# Fitting a minibinder to a DUF86 domain-containing protein

The site on this DUF86 domain-containing protein posed a mixed chemical problem. Its helices presented nonpolar side chains, while several acidic residues lay nearby, so a binder had to cover an oily surface without stranding charged groups away from water. The starting design was a 63-residue minibinder. All structures and outcomes here were computed, with each edit's effect inferred from a predicted complex rather than measured.

Target sequence: MPSSNPKQRYKDIIKSISDIYDDLSDMKFEDLLKDGKTFRSVVYSLQTISEAAVKLGYHAEEHASNVDWRSIRGFGNISRHDYGEVSPVIIWETVHNDLPILVTECQNIIEKLENSPNPDGSNPIKGKL

Starting binder: VRRRFSRNGAGYGFALLIAASYIRSKERNGDLDDEDRAALADLRRYLATGDIEALERFFERMQ

Folding the sequences together gives this model.
């Protein structure tokens, strides 16, 4: 079942992206390779993004059709089952290439929901970003 | 010239994470067939050199 509060799910995605940026801060790729705690934290945040995408269901496709939500949802399952095969190089590229676009898309969706008496949404949650 | 992989929209990196994890798991388990080995070679070429054509072949094989 899709979430009864899709706006909060998009906020959860944005928060998780912010956590990734905070974790990586000024880190270079070679530093990430040596910092297993940070790497696990980044993967966990990506899993949280995946879980929020699962809870959004078709709402996500309806509001941002240029995002591959199916792949975002699929990451959570793969990372739990095959964590040792999660490539740090591809994680690094995903963080720097995909996440800026994803945060923008989520922000645009939240803005549209706030400007609509949308029956899909709960009341806007004030002050969380 | 160094090239960042870039496509419209978000989620392409997530798709790559899934496909790469799948094929590397098959390698670990000894389950690769010849098409899988070709896919893995293309993935490794992309990761080593940024060869976009290798990345595109990889995704085509993984469908």
């Amino acid at each position: 079942m899709p979430s009864s509060n899709p706006k909060q799910r998009y906020k959860d995605i944005i928060k998780s992206i912010s956590d990734i940026y905070d974790d990586l801060s000024d880190m270079k790729f070679e530093d990430l390779l040596k910092d297993g705690k940070t790497f696990r934290s980044v993967v966990y945040s990506l899993q949280t993004i995946s879980e929020a995408a699962v809870k959004l269901g078709y709402h996500a496709e309806e509001h941002a059709s240029n995002v591959d939500w199916r792949s975002i949802r699929g990451f959570g399952n793969i990372s739990r089952h095959d964590y040792g095969e999660v490539s740090p190089v591809i994680i690094w590229e995903t963080v720097h290439n995909d996440l800026p676009i994803l945060v923008t898309e989520c922000q645009n969706i939240i803005e549209k929901l706030e400007n609509s008496p949308n029956p899909d949404g709960s009341n806007p949650i004030k002050g969380k970003l | 010239v160094r090239r960042r992989f870039s496509r419209n929209g978000a989620g392409y990196g997530f798709a790559l994470l899934i496909a790469a994890s799948y094929i590397r798991s098959k390698e670990r388990n000894g389950d690769l067939d010849d098409e899988d080995r070709a896919a893995l070679a293309d993935l490794r070429r992309y990761l080593a050199t940024g060869d976009i054509e290798a990345l595109e072949r990889f995704f085509e094989r993984m469908q």

## 1. Positions 14 and 24

The first variant changed binder F to L at position 14 and R to P at position 24. F14 had nestled among target L46, S71, I72, F75, T94 and L99, while R24 paired with target E85. Predicted affinity fell sharply, and no reliable binding arrangement emerged. Leucine may have underfilled the pocket, or proline may have disrupted the first helix.

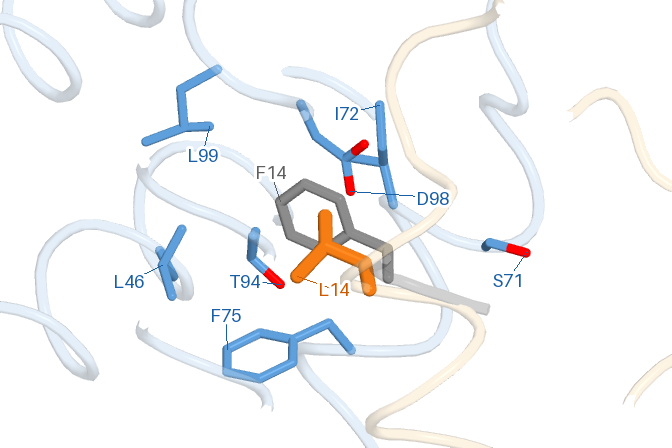
F to L at position 14 beside target L46, I72 and F75, with the old side chain gray, the new one orange and target residues blue. The close-ups each come from a single predicted structure, whose polar contacts are dashed; some don't hold up in repeat predictions, and the text doesn't count them.

## 2. Positions 4 and 5

Next came R to E at position 4 and F to D at position 5, in a binder loop that only grazed target N97. The modelled interface was about as good as before. Neither acid made a lasting contact, suggesting that these positions contributed little.

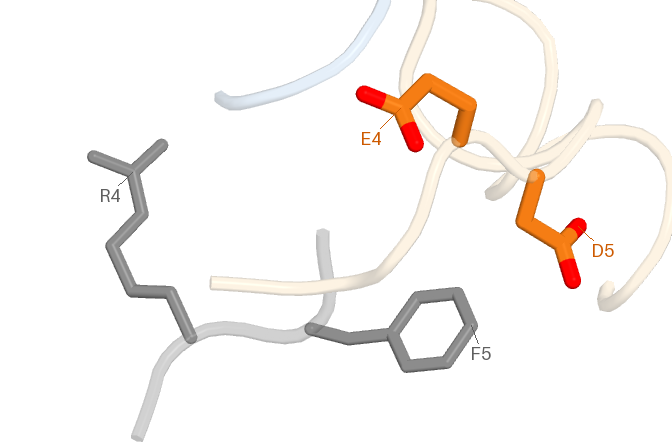
R to E at position 4 and F to D at position 5, with the old binder superimposed on the new pose and no target residue near enough to draw.

## 3. Positions 11 and 14

G to H at position 11 accompanied F to Y at position 14. The glycine's backbone had hydrogen-bonded to target D98, and F14 had filled the nonpolar pocket. Predicted affinity held steady. H11 rested on target I101, although binder A10 lost several contacts. Y14 retained much of the packing, probably because it kept an aromatic ring.

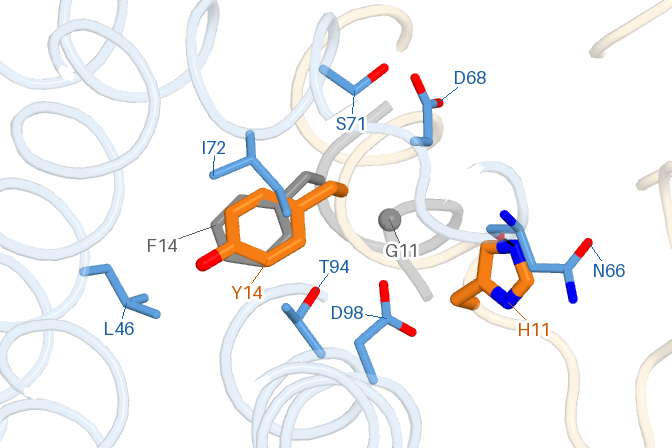
G to H at position 11 and F to Y at position 14 near target D68, I72 and D98.

## 4. Positions 5 and 18

This variant combined F to R at position 5, which had brushed target N97, with I to Q at position 18, which had covered target S71, G74, F75 and I78. The modelled interface neither improved nor deteriorated appreciably. R5 found no steady partner and Q18 packed only against I78, so the broader coverage seemed dispensable.

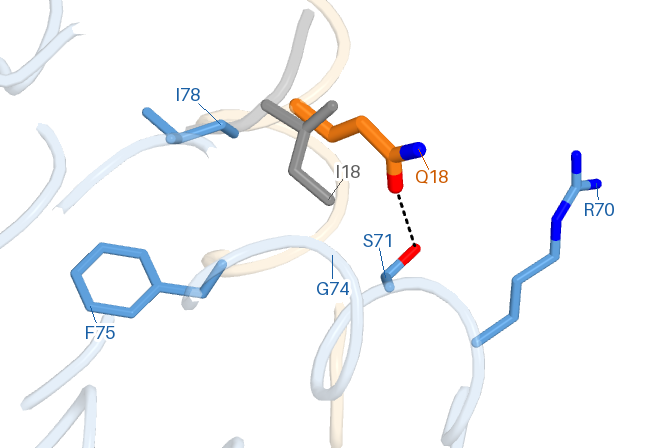
I to Q at position 18 near target S71, F75 and I78.

## 5. Positions 13 and 16

The edits were G to N at position 13 and L to M at position 16. The G13 backbone had bonded to target T94 and D98, and L16 had leaned on target I90. Predicted affinity fell, leaving the binder's placement uncertain. Either edit could have disturbed the helix's fit.

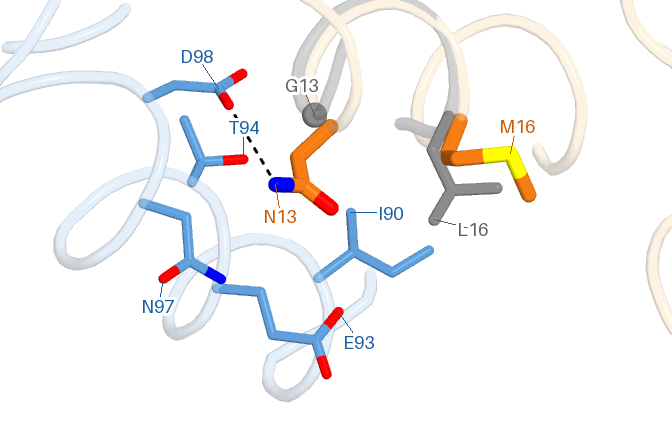
G to N at position 13 and L to M at position 16 near target I90, T94 and D98.

## 6. Position 10

A to I at position 10 enlarged a loop residue that had touched target V67, I101 and L102 and shared a backbone hydrogen bond with target D68. Predicted affinity was essentially unchanged. I10 also reached target N66 and E105, but binder F14 lost a backbone bond to target D98 and binder R28 a salt bridge to target D82, perhaps cancelling the gain.

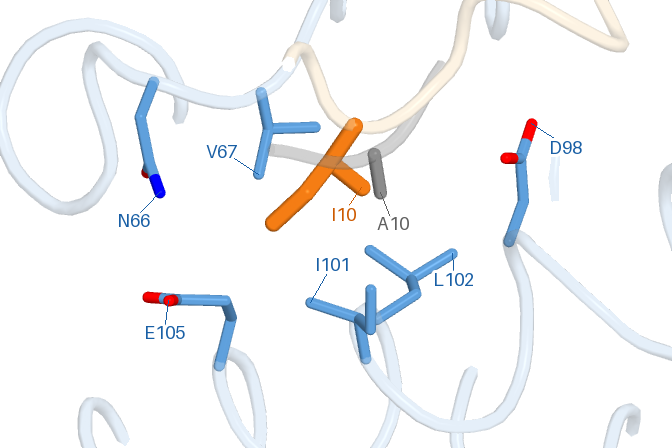
A to I at position 10 near target V67, I101 and E105.

## 7. Positions 10 and 20

A to I at position 10, again replacing the alanine beside target V67, I101 and L102, was joined by A to S at position 20, which had skimmed target I90. The modelled interface improved, and this variant became the running best. I10 packed against target N66 and I101, while S20 stayed marginal. Since isoleucine alone had been neutral, serine or the combination apparently mattered, though the contacts did not show why.

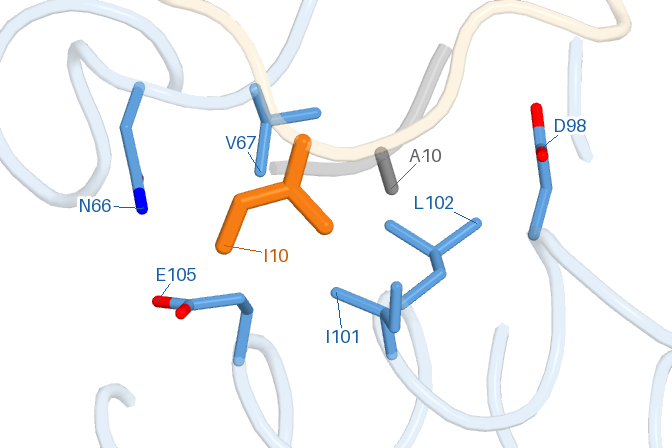
A to I at position 10 near target N66, V67 and I101.

## 8. Positions 24 and 47

R to E at position 24 came with L to I at position 47. In the running best, R24 had lightly touched target E85, V86 and S87, and L47 target V89 and I90. The modelled interface deteriorated. I47 remained peripheral, whereas E24 sat close to target E85, making charge repulsion the likelier cause.

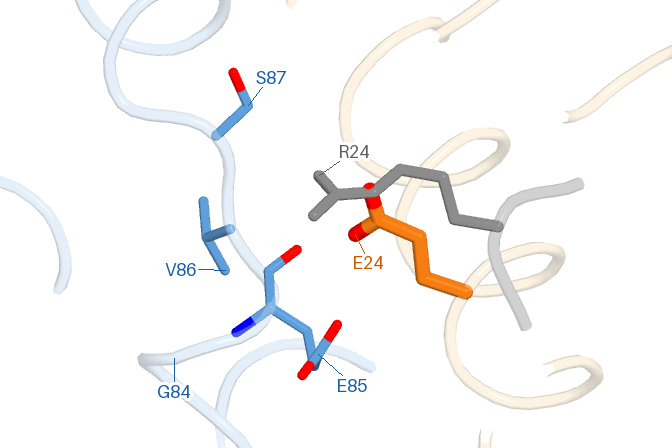
R to E at position 24 near target E85, V86 and S87.

## 9. Positions 17 and 46

L to R at position 17 was paired with Y to V at position 46. L17 had lain against target F75, I90 and I91, and binder Y46 had hydrogen-bonded to target E93. Predicted affinity dropped steeply, with no dependable pose. Burying a charge among nonpolar groups was a plausible cause, though losing the tyrosine may have contributed.

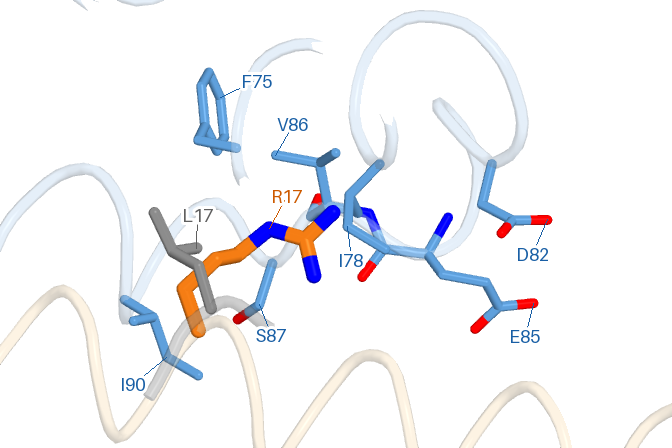
L to R at position 17 near target F75 and I90, with the variant superimposed on the earlier pose.

## 10. Positions 14 and 15

Here F to L at position 14 replaced the ring beside target I72 and F75, and A to N at position 15 replaced a residue that grazed target D68 and S71. The modelled interface deteriorated severely, and the binder could not be placed with confidence. Leucine was again suspect, although asparagine also suits helices poorly.

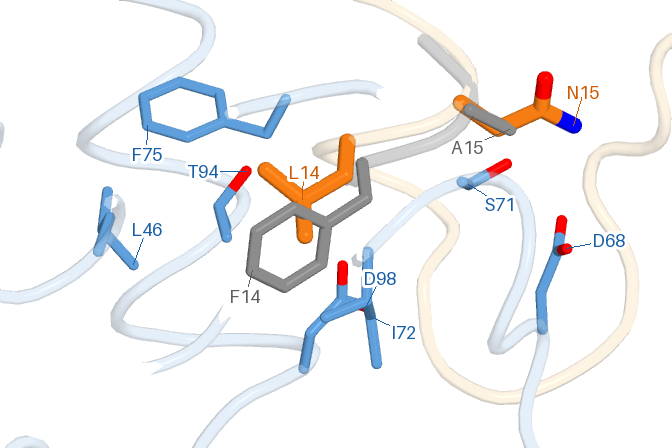
F to L at position 14 and A to N at position 15 near target D68, S71 and F75.

## 11. Positions 3 and 14

R to Y at position 3 accompanied F to L at position 14, the pocket residue. R3 had formed a salt bridge with target D68 while lying near the like-charged target R70. A large fall in predicted affinity followed, again without a credible pose. The recurring leucine seemed responsible, but the salt bridge had also been removed.

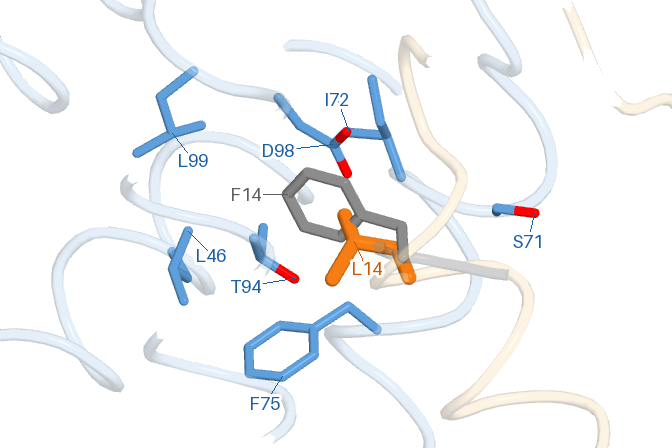
F to L at position 14 among target L46, I72, F75 and L99.

## 12. Positions 17 and 25

This variant carried L to N at position 17, which had contacted target F75, I90 and I91, and S to I at position 25, which had brushed target E85. Predicted affinity declined. N17 hydrogen-bonded to target T94 but lost I91, and I25 met target D82. Both edits arguably mismatched their surroundings, putting an amide against oily groups and a hydrocarbon against an acid.

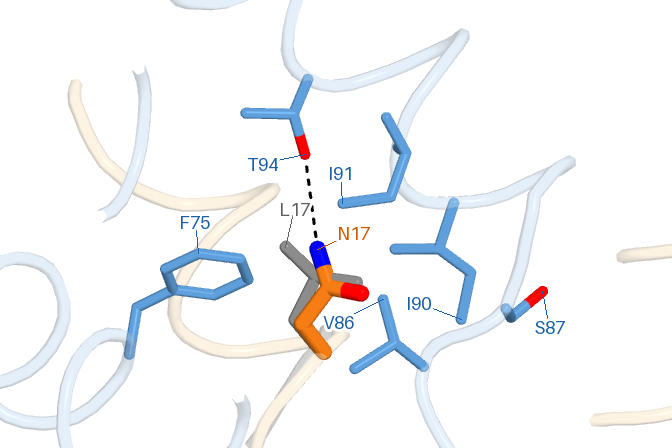
L to N at position 17 near target F75, I91 and T94.

## 13. Positions 3 and 14

R to A at position 3 removed the partner of target D68, while F to L at position 14 removed the ring beside target F75. Once more the modelled interface deteriorated greatly, and no trustworthy arrangement remained. Leucine had never been tested alone, but its showing with different companions strongly implicated it.

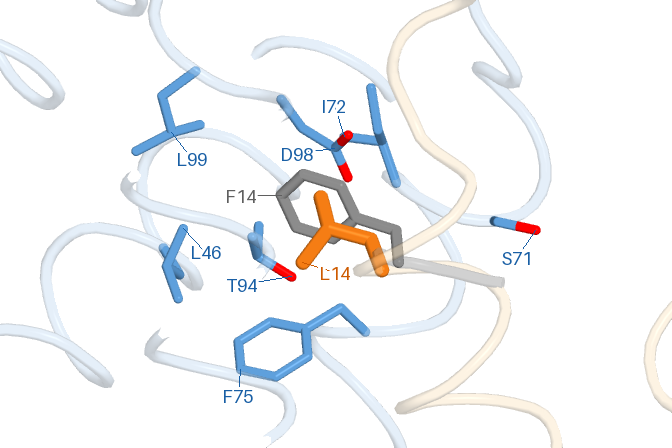
F to L at position 14 near target I72, F75 and T94.

## 14. Position 13

The sole edit was G to K at position 13, where the backbone had bonded to target D98. Predicted affinity fell. K13 packed against target E93 and T94 and formed a salt bridge with D98, but binder Y12 lost its backbone bond to that aspartate. The new charge pair may not have repaid the disturbance.

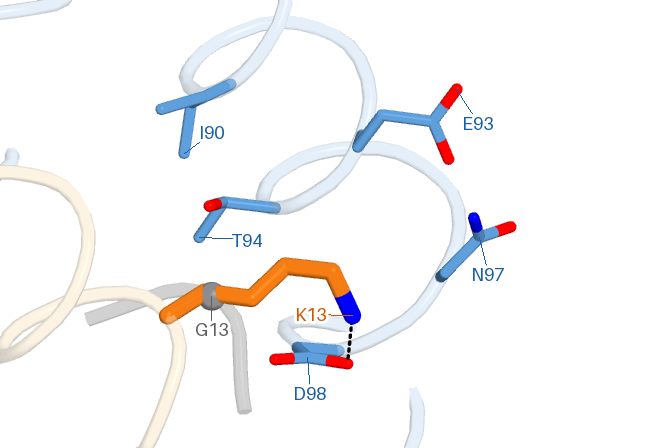
G to K at position 13 near target E93, T94 and D98.

## 15. Position 21

S to T at position 21 added a methyl group to a residue that had only skimmed target I78, D82 and E85. The modelled interface improved, giving a new running best. T21 packed against all three and target V86, while binder S25 gained a hydrogen bond to D82 and binder L47 regained target I90. The methyl probably filled a small gap.

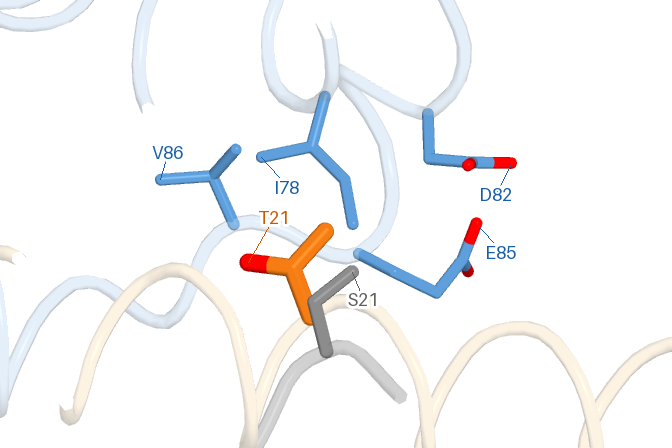
S to T at position 21 among target I78, D82, E85 and V86.

## 16. Positions 13 and 22

G to K at position 13 returned with Y to I at position 22. The G13 backbone had bonded to target T94 and D98, and Y22 had grazed target I78. Predicted affinity rose, and both edits entered the running best. K13 again formed a salt bridge with D98, but this time both its own backbone bond and that of binder Y12 survived. I22 made little contact. Either it or the inherited T21 may have helped accommodate the lysine.

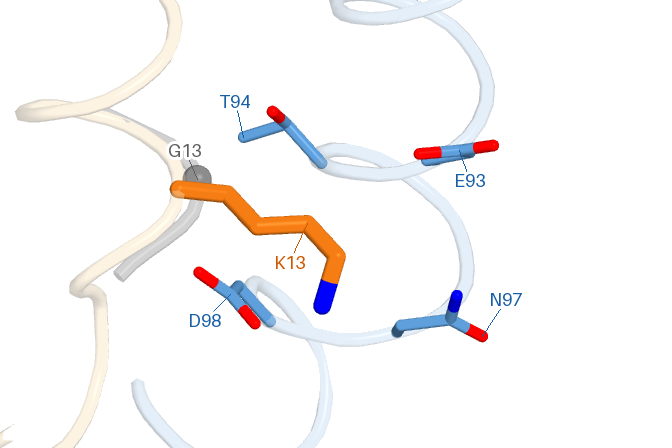
G to K at position 13 beside target E93, T94 and D98.

## 17. Positions 14 and 15

F to M at position 14 was combined with A to F at position 15. F14 had still occupied its pocket, with A15 at the edge near target D68 and S71. Predicted affinity plunged, and the pose became unreliable. Methionine may have been a poor substitute for a flat ring, or F15 may have crowded the interface.

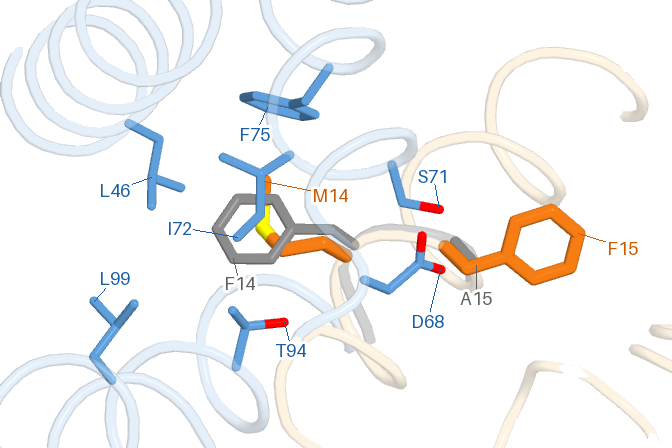
F to M at position 14 and A to F at position 15 near target D68, I72 and F75.

## 18. Positions 10 and 56

I to K at position 10 came with E to D at position 56. I10 had packed against target N66, V67, I101 and E105, with backbone bonds to target N66 and D68, while E56 had no persistent target contact. The modelled interface improved, and this variant became the running best. K10 kept those contacts and added a salt bridge to E105, while binder K13 switched its salt bridge to target E93. With D56 still uninvolved, the lysine was the likelier contributor, though it was not tested alone.

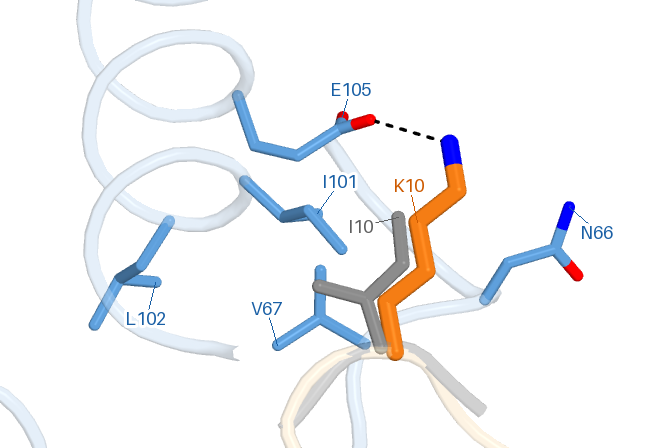
I to K at position 10 near target V67, I101 and E105.

## What the target wanted

Variant 18 was the best overall, with a confidently modelled interface and predicted affinity far above the start. It carried K10, K13, S20, T21, I22 and D56.

Final binder: VRRRFSRNGKGYKFALLIASTIIRSKERNGDLDDEDRAALADLRRYLATGDIEALDRFFERMQ

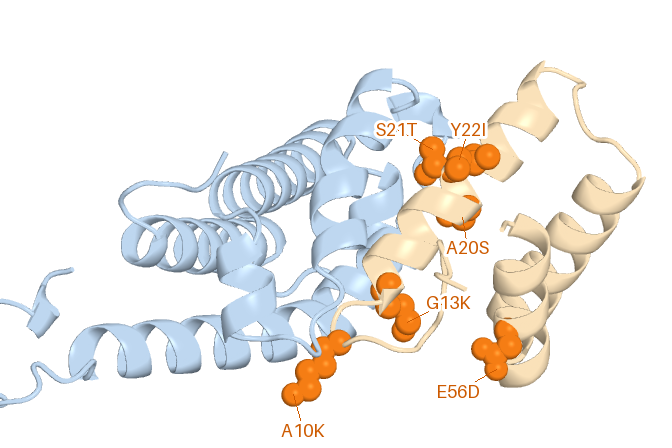
The final complex, with the target pale blue, the binder pale orange and side chains that differ from the start as orange spheres.

The predictions favored a nonpolar centre on the binder's first helix: an aromatic ring at position 14, in the pocket lined by target L46, I72, F75 and L99, and leucine at position 17 against target F75, I90 and I91. Threonine suited position 21, beside target I78, while position 18 was more forgiving.

Around this centre, they favored complements to the target's acids: binder K10 for target E105, binder S25 for target D82, and binder R24 and R28 near target E85. Lysine at position 13 suited only some sequence contexts, apparently those that preserved the backbone bonds to target D98.

The choices to avoid, each judged from paired edits, were nonaromatic residues at position 14, polar or charged ones at position 17, and an acid or proline at position 24.